The target is a DUF3572 family protein from Rhizobiaceae.

Target sequence: MNDNDRIGAEISRVMNDARNDNAPVQVNDLVAALALRFQLDALIIEQMIIDEATIGGIALEFGNRHN

Starting minibinder sequence: QRDRSYYLFAFTADPDGRIQGLNNAQPELLPALSELVARIRAGELERAEVEARFRGRPVLVTLTRRDGRYHARVDRLD

Predicted complex (target, then binder):
């Protein structure tokens, strides 16, 4: 099992949590956590997040949460 | 700080223009999204935008048609 499969599974779990909570995914936070955990390029991870959210109909939030 | 959050999401629409596949949608945006789908279809456009209100603030809602889906971006105008 490669890191892309494990990252994909984690992104899917986060998307399911966002759907259940009716809340957007905070992309900057998720990218930072996954890039650290999997030692992978943040731009690659960001694209994986966008692709999965697009398929799942999950809203993404970019930028600074406090405004 | 000056950086503003913005939102991205994607959806499809049935032949009648009903929005589908948006699983944590904000209902307040549905009229703007429906209007943009109708404009894109009627004009065979790749992109359209409209000013709207969202949570009491002026926003710009932009749709781009790509890969059989509508991709939305919502930016604050204030």
């Amino acid at each position: 099992m490669n890191d892309n499969d494990r990252i994909g599974a984690e992104i899917s779990r986060v998307m399911n949590d966002a759907r259940n909570d009716n809340a957007p995914v905070q992309v900057n936070d998720l990218v930072a956590a996954l890039a650290l955990r999997f030692q992978l390029d943040a731009l690659i991870i960001e694209q994986m997040i966008i692709d999965e959210a697009t398929i799942g109909g999950i809203a993404l939030e970019f930028g600074n949460r406090h405004n | 700080q000056r950086d503003r959050s913005y939102y991205l999401f994607a959806f499809t629409a049935d032949p009648d223009g009903r929005i589908q596949g948006l699983n944590n949608a904000q209902p307040e945006l549905l009229p703007a999204l429906s209007e943009l789908v109708a404009r894109i279809r009627a004009g065979e456009l790749e992109r359209a935008e409209v000013e709207a209100r969202f949570r009491g603030r002026p926003v710009l809602v932009t749709l781009t048609r790509r890969d059989g889906r509508y991709h939305a971006r919502v930016d604050r105008l204030d």

All structures and changes in binding reported here were computed, not measured.

## Round 1: S5Q/Y7D/L22I

Against the starting design, the initial reference, S5Q/Y7D/L22I was predicted to leave a poorer binder. On the binder's first strand, S5 had hydrogen-bonded to target E61, and Y7 had packed against target P24 and E61. Binder loop residue L22 only grazed target G57. The variant could not be placed reliably on the target. Replacing a ring with a negative charge beside E61 was a plausible cause, though no mutation was isolated. The reference stayed.

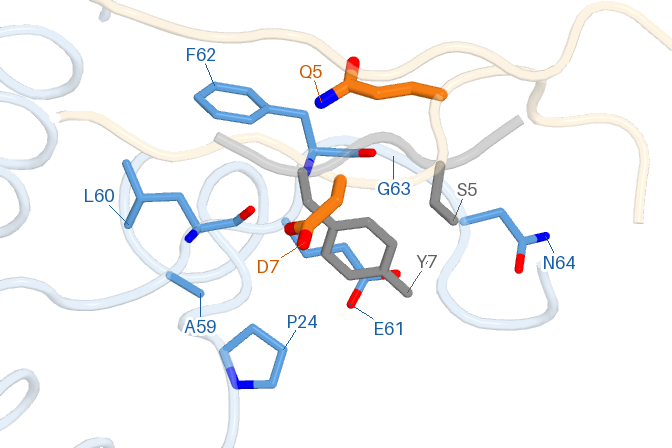
S5Q and Y7D near target P24, E61 and F62, with old side chains in gray, new ones in orange and target residues in blue. Here and below, any dashes link polar atoms that lie close in one sampled model; the text follows the consensus of the predictions, so the two can differ.

## Round 2: Y6W/N23H/Q26M

With Y6W/N23H/Q26M included, the binder was expected to outbind the reference. W6 kept the strand's backbone hydrogen bond to target F62, though without the tyrosine's packing. In the binder loop, H23 retained the packing on target R19 and the backbone bond to G57, and traded a hydrogen bond to G56 for packing on G57. M26 brushed target A59, where glutamine had made no lasting contact, and binder N24 gained packing on target A23. Closer loop packing may have helped, but no single mutation could be credited. All three were carried forward.

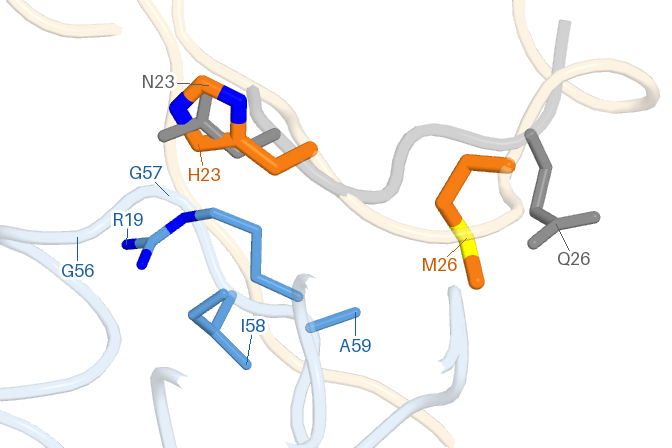
N23H and Q26M beside target R19, G57 and A59.

## Round 3: W6R

The predicted outcome of W6R for engagement of the target was a large loss. W6 had paired with target F62 through its backbone, whereas the arginine variant had no dependable bound arrangement. Arginine has the same backbone groups, so the side chain presumably mattered. Tyrosine and tryptophan may both support the strand beside F62 in a way that a flexible, charged residue cannot. W6 was retained.

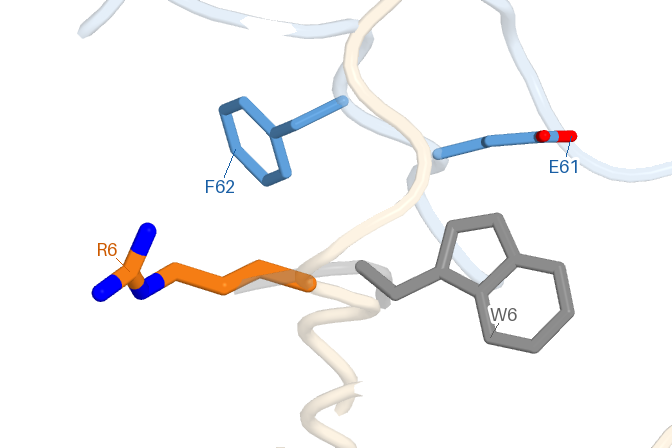
W6R, overlaid on the earlier pose, beside target E61 and F62.

## Round 4: Y7H

The Y7H variant's engagement with the target likely faded sharply. In the reference, Y7 packed against target P24 and E61 and also hydrogen-bonded to E61. With histidine, the position of the binder became uncertain. A smaller, more polar ring probably could not both cover the proline and reach the glutamate, a reading consistent with the aspartate in round 1. Y7 stayed.

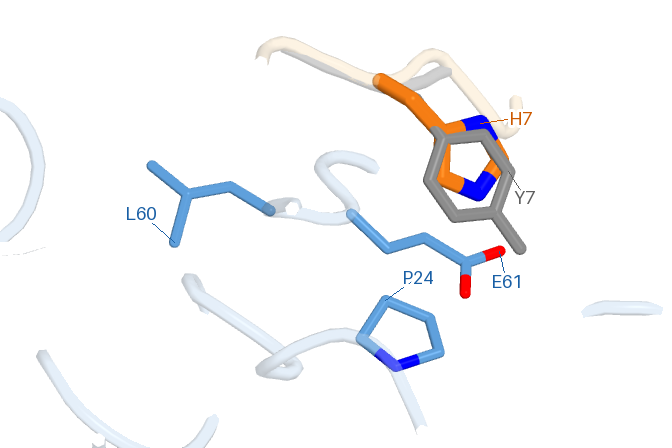
Y7H beside target P24, L60 and E61.

## Round 5: A10Q

Bearing A10Q, the binder was predicted to bind the target much less strongly. A10, further along the first strand, lay lightly against target T54 and G57. No convincing complex emerged with glutamine. The spot may have room for a methyl group but not for a long polar side chain, which could push the strand away. The mutation was dropped.

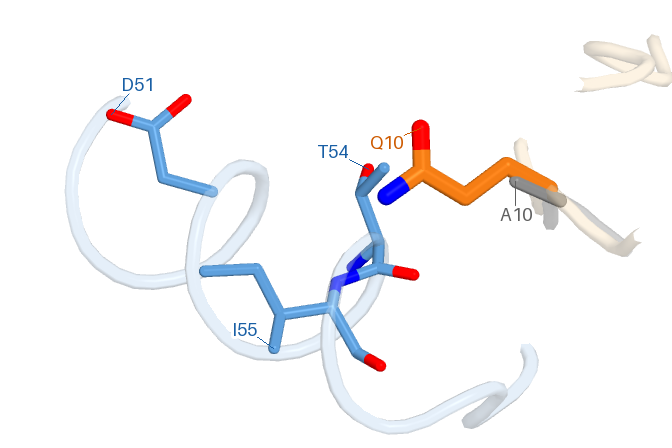
A10Q, overlaid on the earlier pose, near target D51, T54 and I55.

## Round 6: G21M/N24D/R55V

G21M/N24D/R55V hurt predicted binding badly. Of these binder loop residues, N24 had been the most involved, packing on target N22, A23, I58 and A59 and hydrogen-bonding to the backbones of A23 and A59. G21 had skimmed target G56 and G57, and R55 had skimmed target P24 and E61. The variant's placement was unresolved. Aspartate lacks asparagine's side-chain hydrogen-bond donor, and methionine could have crowded the glycine site, but these effects could not be separated from that of R55V. None was kept.

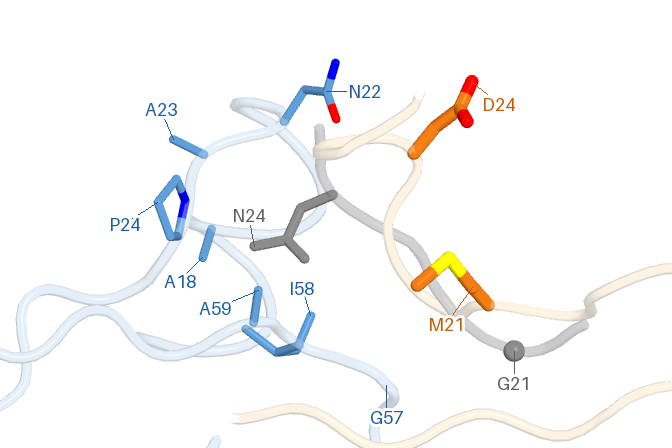
N24D and G21M, overlaid on the earlier pose, near target N22, A23, G57, I58 and A59.

## Round 7: R2G

Compared with the reference, R2G was predicted to give a weaker binder. R2, near the binder's N-terminus, had no persistent target contact. Glycine just reached target N64, while binder N24 lost its packing on target N22. These small changes explained little, although glycine may have loosened the segment leading into the first strand. R2 was retained.

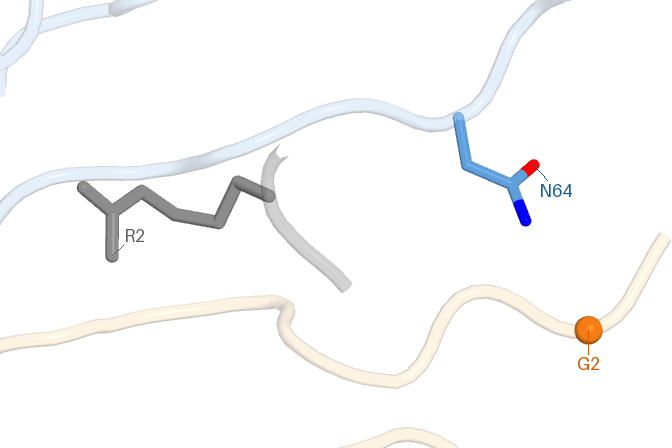
R2G near target N64, with the old binder overlaid on the new pose.

## Round 8: Q1S

As long as Q1S was included, the binder was expected to outbind the reference by a wide margin. The terminal glutamine had packed on target N67, whereas serine made no consistent contact. Binder N24 also lost packing on target N22 and A23, and binder A25 lost a backbone hydrogen bond to target N22. Since contacts were only lost, they did not explain the gain. The Q1S variant became the reference.

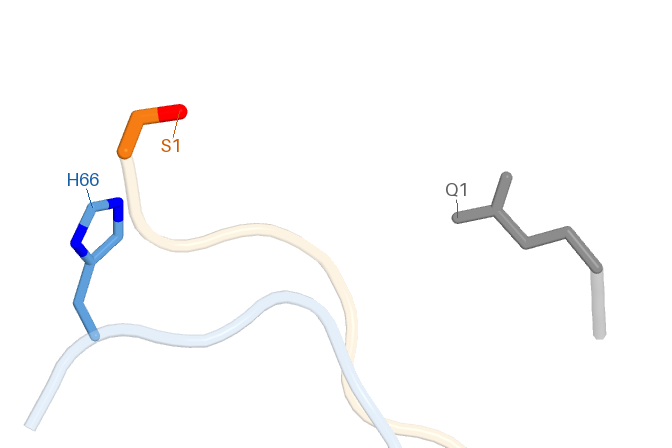
Q1S near target H66, with the old binder overlaid on the new pose.

## Round 9: R4M/L8I/N24L

For R4M/L8I/N24L, the computed outcome was a heavy loss of engagement. Binder R4, just before the first strand, had barely met target G63. Within the strand, L8 had bonded backbone to backbone with target L60 and packed on F62. Binder N24 had packed on target D21, I58 and A59 and hydrogen-bonded to the A23 and A59 backbones. The variant found no trustworthy position. Isoleucine's branching may have spoiled the fit against F62, and leucine at 24 could not make side-chain hydrogen bonds, but neither was tested alone. The reference stood.

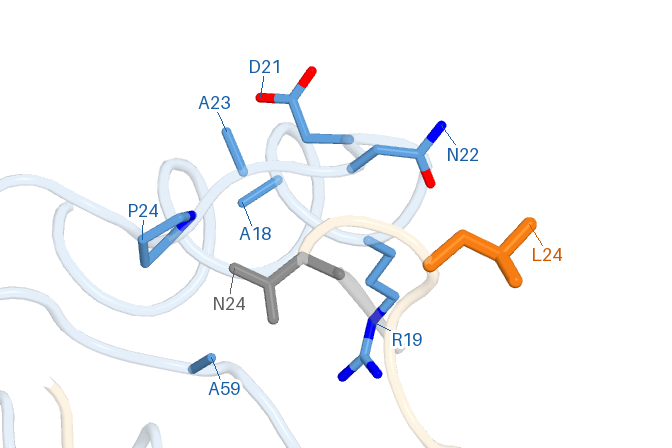
N24L, overlaid on the earlier pose, near target D21, A23 and A59.

## Round 10: D3E/L22I/H23N

The D3E/L22I/H23N variant's engagement likely remained about steady. Binder E3 kept the aspartate's packing on target N64 but not its hydrogen bond. I22 still grazed target G57, though no longer A59. N23 kept the R19 packing and G57 backbone bond, moved its other packing from G57 to I58, and hydrogen-bonded to the backbones of target A18 and A23.

Binder A25 gained packing on target A23, while binder N24 lost its I58 packing and its bonds to A23 and A59. The loop appeared to have exchanged one set of contacts for a comparable one. The reference was unchanged.

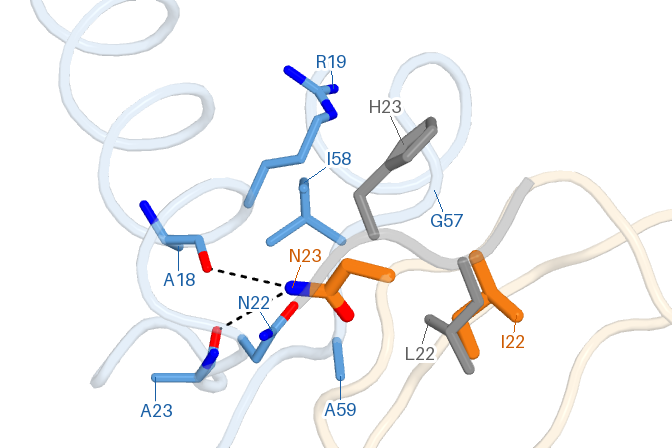
H23N and L22I near target A18, R19, A23, G57 and I58.

## Round 11: L22E

Carrying L22E, the binder was modelled as binding far less strongly. L22 had made only glancing contact with target G57 and A59, yet the glutamate variant could not be positioned with any certainty. Those target residues offer no charge to compensate a carboxylate, and the leucine may also have supported the binder's own loop. L22 stayed.

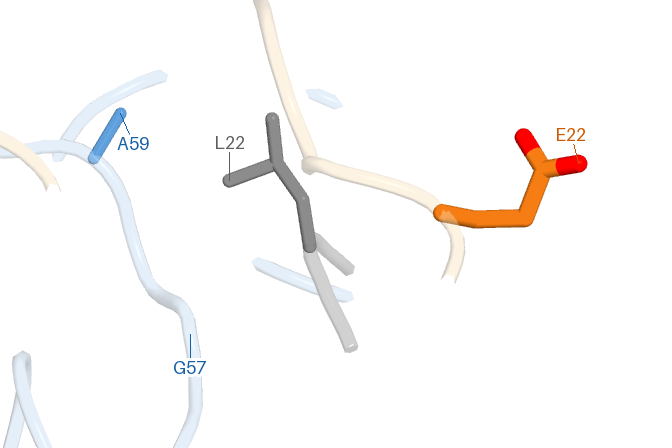
L22E beside target G57 and A59.

## Round 12: L22Y

L22Y did substantial harm to predicted binding. Tyrosine lost the leucine's light contacts with target G57 and A59 and formed no stable replacement. Alongside the glutamate result and the apparent tolerance of isoleucine in round 10, this suggested that binder position 22 needed a medium-sized aliphatic side chain, with little allowance for charge or a bulky ring. Leucine was kept.

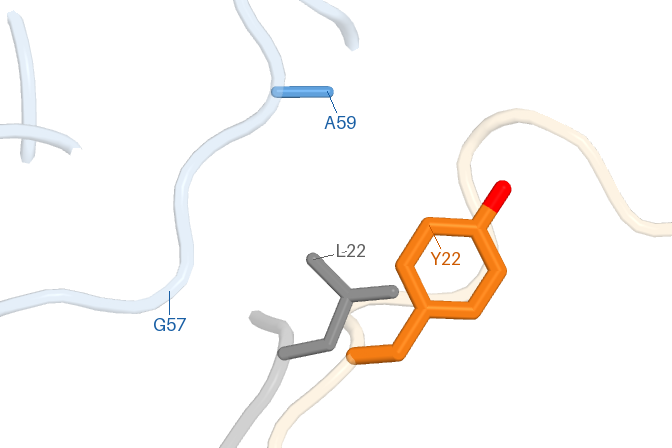
L22Y beside target G57 and A59.

## Round 13: P27R

Against the reference, P27R was predicted to make a better binder. P27, in the binder's first helix, had no regular contact with the target, whereas arginine hydrogen-bonded to target N22. Binder H23 exchanged its G57 contacts for packing on target I58 and hydrogen bonds to the backbones of A18 and D21. Binder N24 lost its bond to target A23. The long, hydrogen-bond-donating side chain probably supplied an anchor that proline could not, and the neighboring loop may have benefited from resettling. P27R was carried forward.

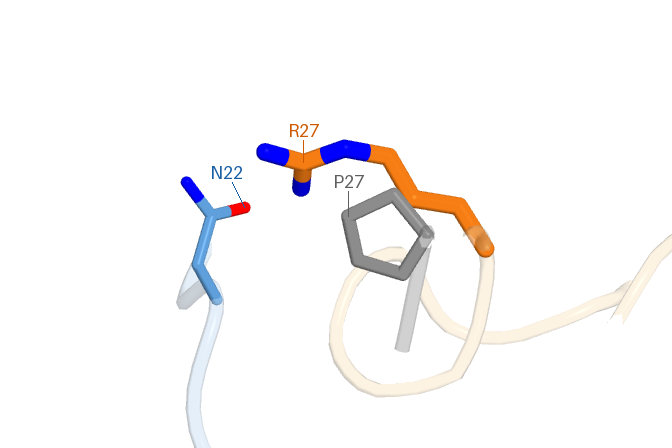
P27R beside target N22.

## Round 14: D3S

With D3S included, the binder was expected to underperform the reference severely. Binder D3 had packed on target N64, but serine made no sustained contact, and the binder shifted on the target. Binder A10 lost its packing on target T54, and H23 lost both its R19 packing and its bond to the D21 backbone. Serine may have been too short to hold this end in place, with consequences across the interface. D3 was retained.

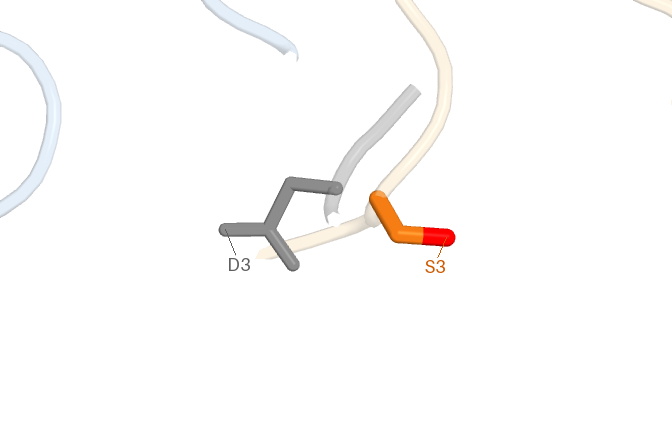
D3S with the old binder overlaid on the new pose and no target residue close enough to be drawn.

## Round 15: D3N

The predicted outcome of D3N was essentially no change in engagement. Binder N3 replaced the aspartate's packing on target N64 with light contacts along G63, N64 and R65. The negative charge therefore seemed dispensable. Aspartate, asparagine and, in round 10, glutamate all reached N64 while serine did not, which pointed to reach as the requirement. The reference kept D3.

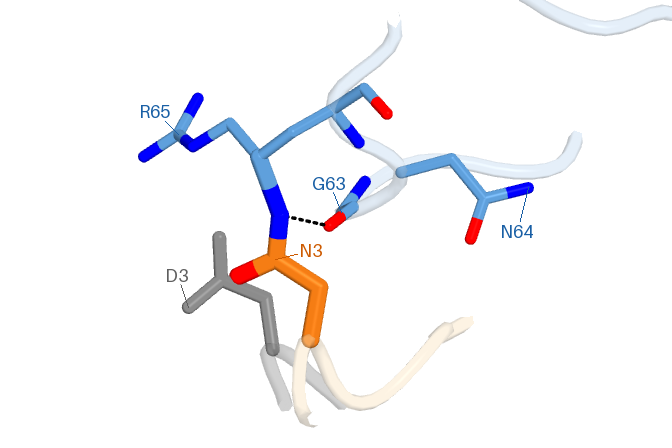
D3N beside target G63, N64 and R65.

## Round 16: R27D

The R27D variant's engagement with the target likely fell steeply. Aspartate lost the arginine's hydrogen bond to target N22 and made no lasting contact of its own. Binder H23 lost its R19 packing and D21 backbone bond, and binder A25 came off target N22. New packing of H23 on target A18 and of binder N24 on target N22 evidently did not compensate. Like proline, aspartate is short and has no side-chain donor, and its charge may also have been unwelcome near target D21. R27 stayed.

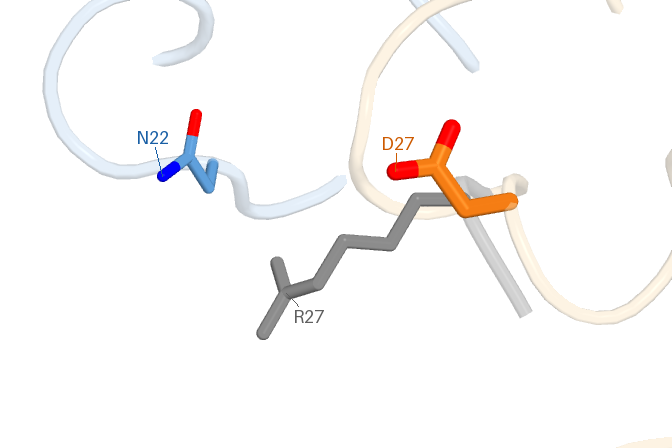
R27D near target N22.

## The resulting design

The best design was the round 13 variant, carrying Q1S/Y6W/N23H/Q26M/P27R. It was predicted to bind far better than the starting design, and its modelled interface was well defined.

Final sequence: SRDRSWYLFAFTADPDGRIQGLHNAMRELLPALSELVARIRAGELERAEVEARFRGRPVLVTLTRRDGRYHARVDRLD

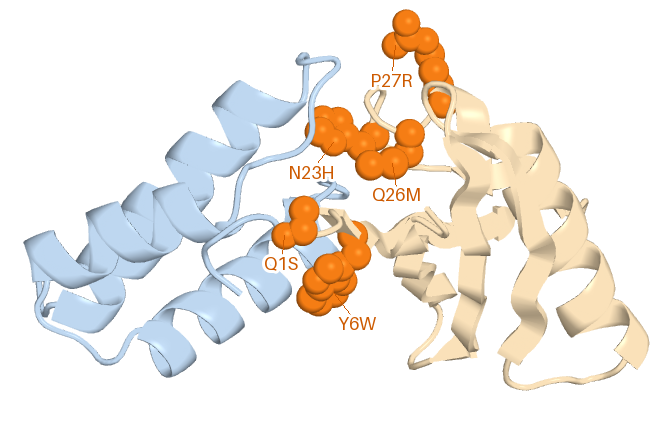
The whole final complex, with the target in pale blue, the binder in pale orange and side chains that differ from the start as orange spheres.

## What this target wants from a binder

The predictions favor a binder strand paired with the target's L60–F62 strand through the backbones of binder positions 6 and 8. Along it, they favor a large aromatic at 6, tyrosine at 7 against target P24 and E61, and a small residue at 10 against target T54. Binder S5 bonding to E61, L8 packing on F62 and F9 packing on A59 completed this surface, though none was varied alone.

In the second contact region, the predictions favor a medium aliphatic residue at binder position 22, histidine or asparagine at 23 to bond to the target backbone and pack on R19, and arginine at 27 to reach target N22. Binder A25 and M26 covered target P24 in the final model. Keeping N24 is prudent, although it was only replaced in combinations and was not among the final design's main contacts. At the N-terminus, the predictions favor serine over glutamine at 1, for unclear reasons, and a polar side chain at 3 long enough to reach target N64.

The substitutions to avoid, on the same computed evidence, are glycine at binder position 2, serine at 3, arginine at 6, histidine and probably aspartate at 7, glutamine at 10, glutamate or tyrosine at 22, and aspartate at 27.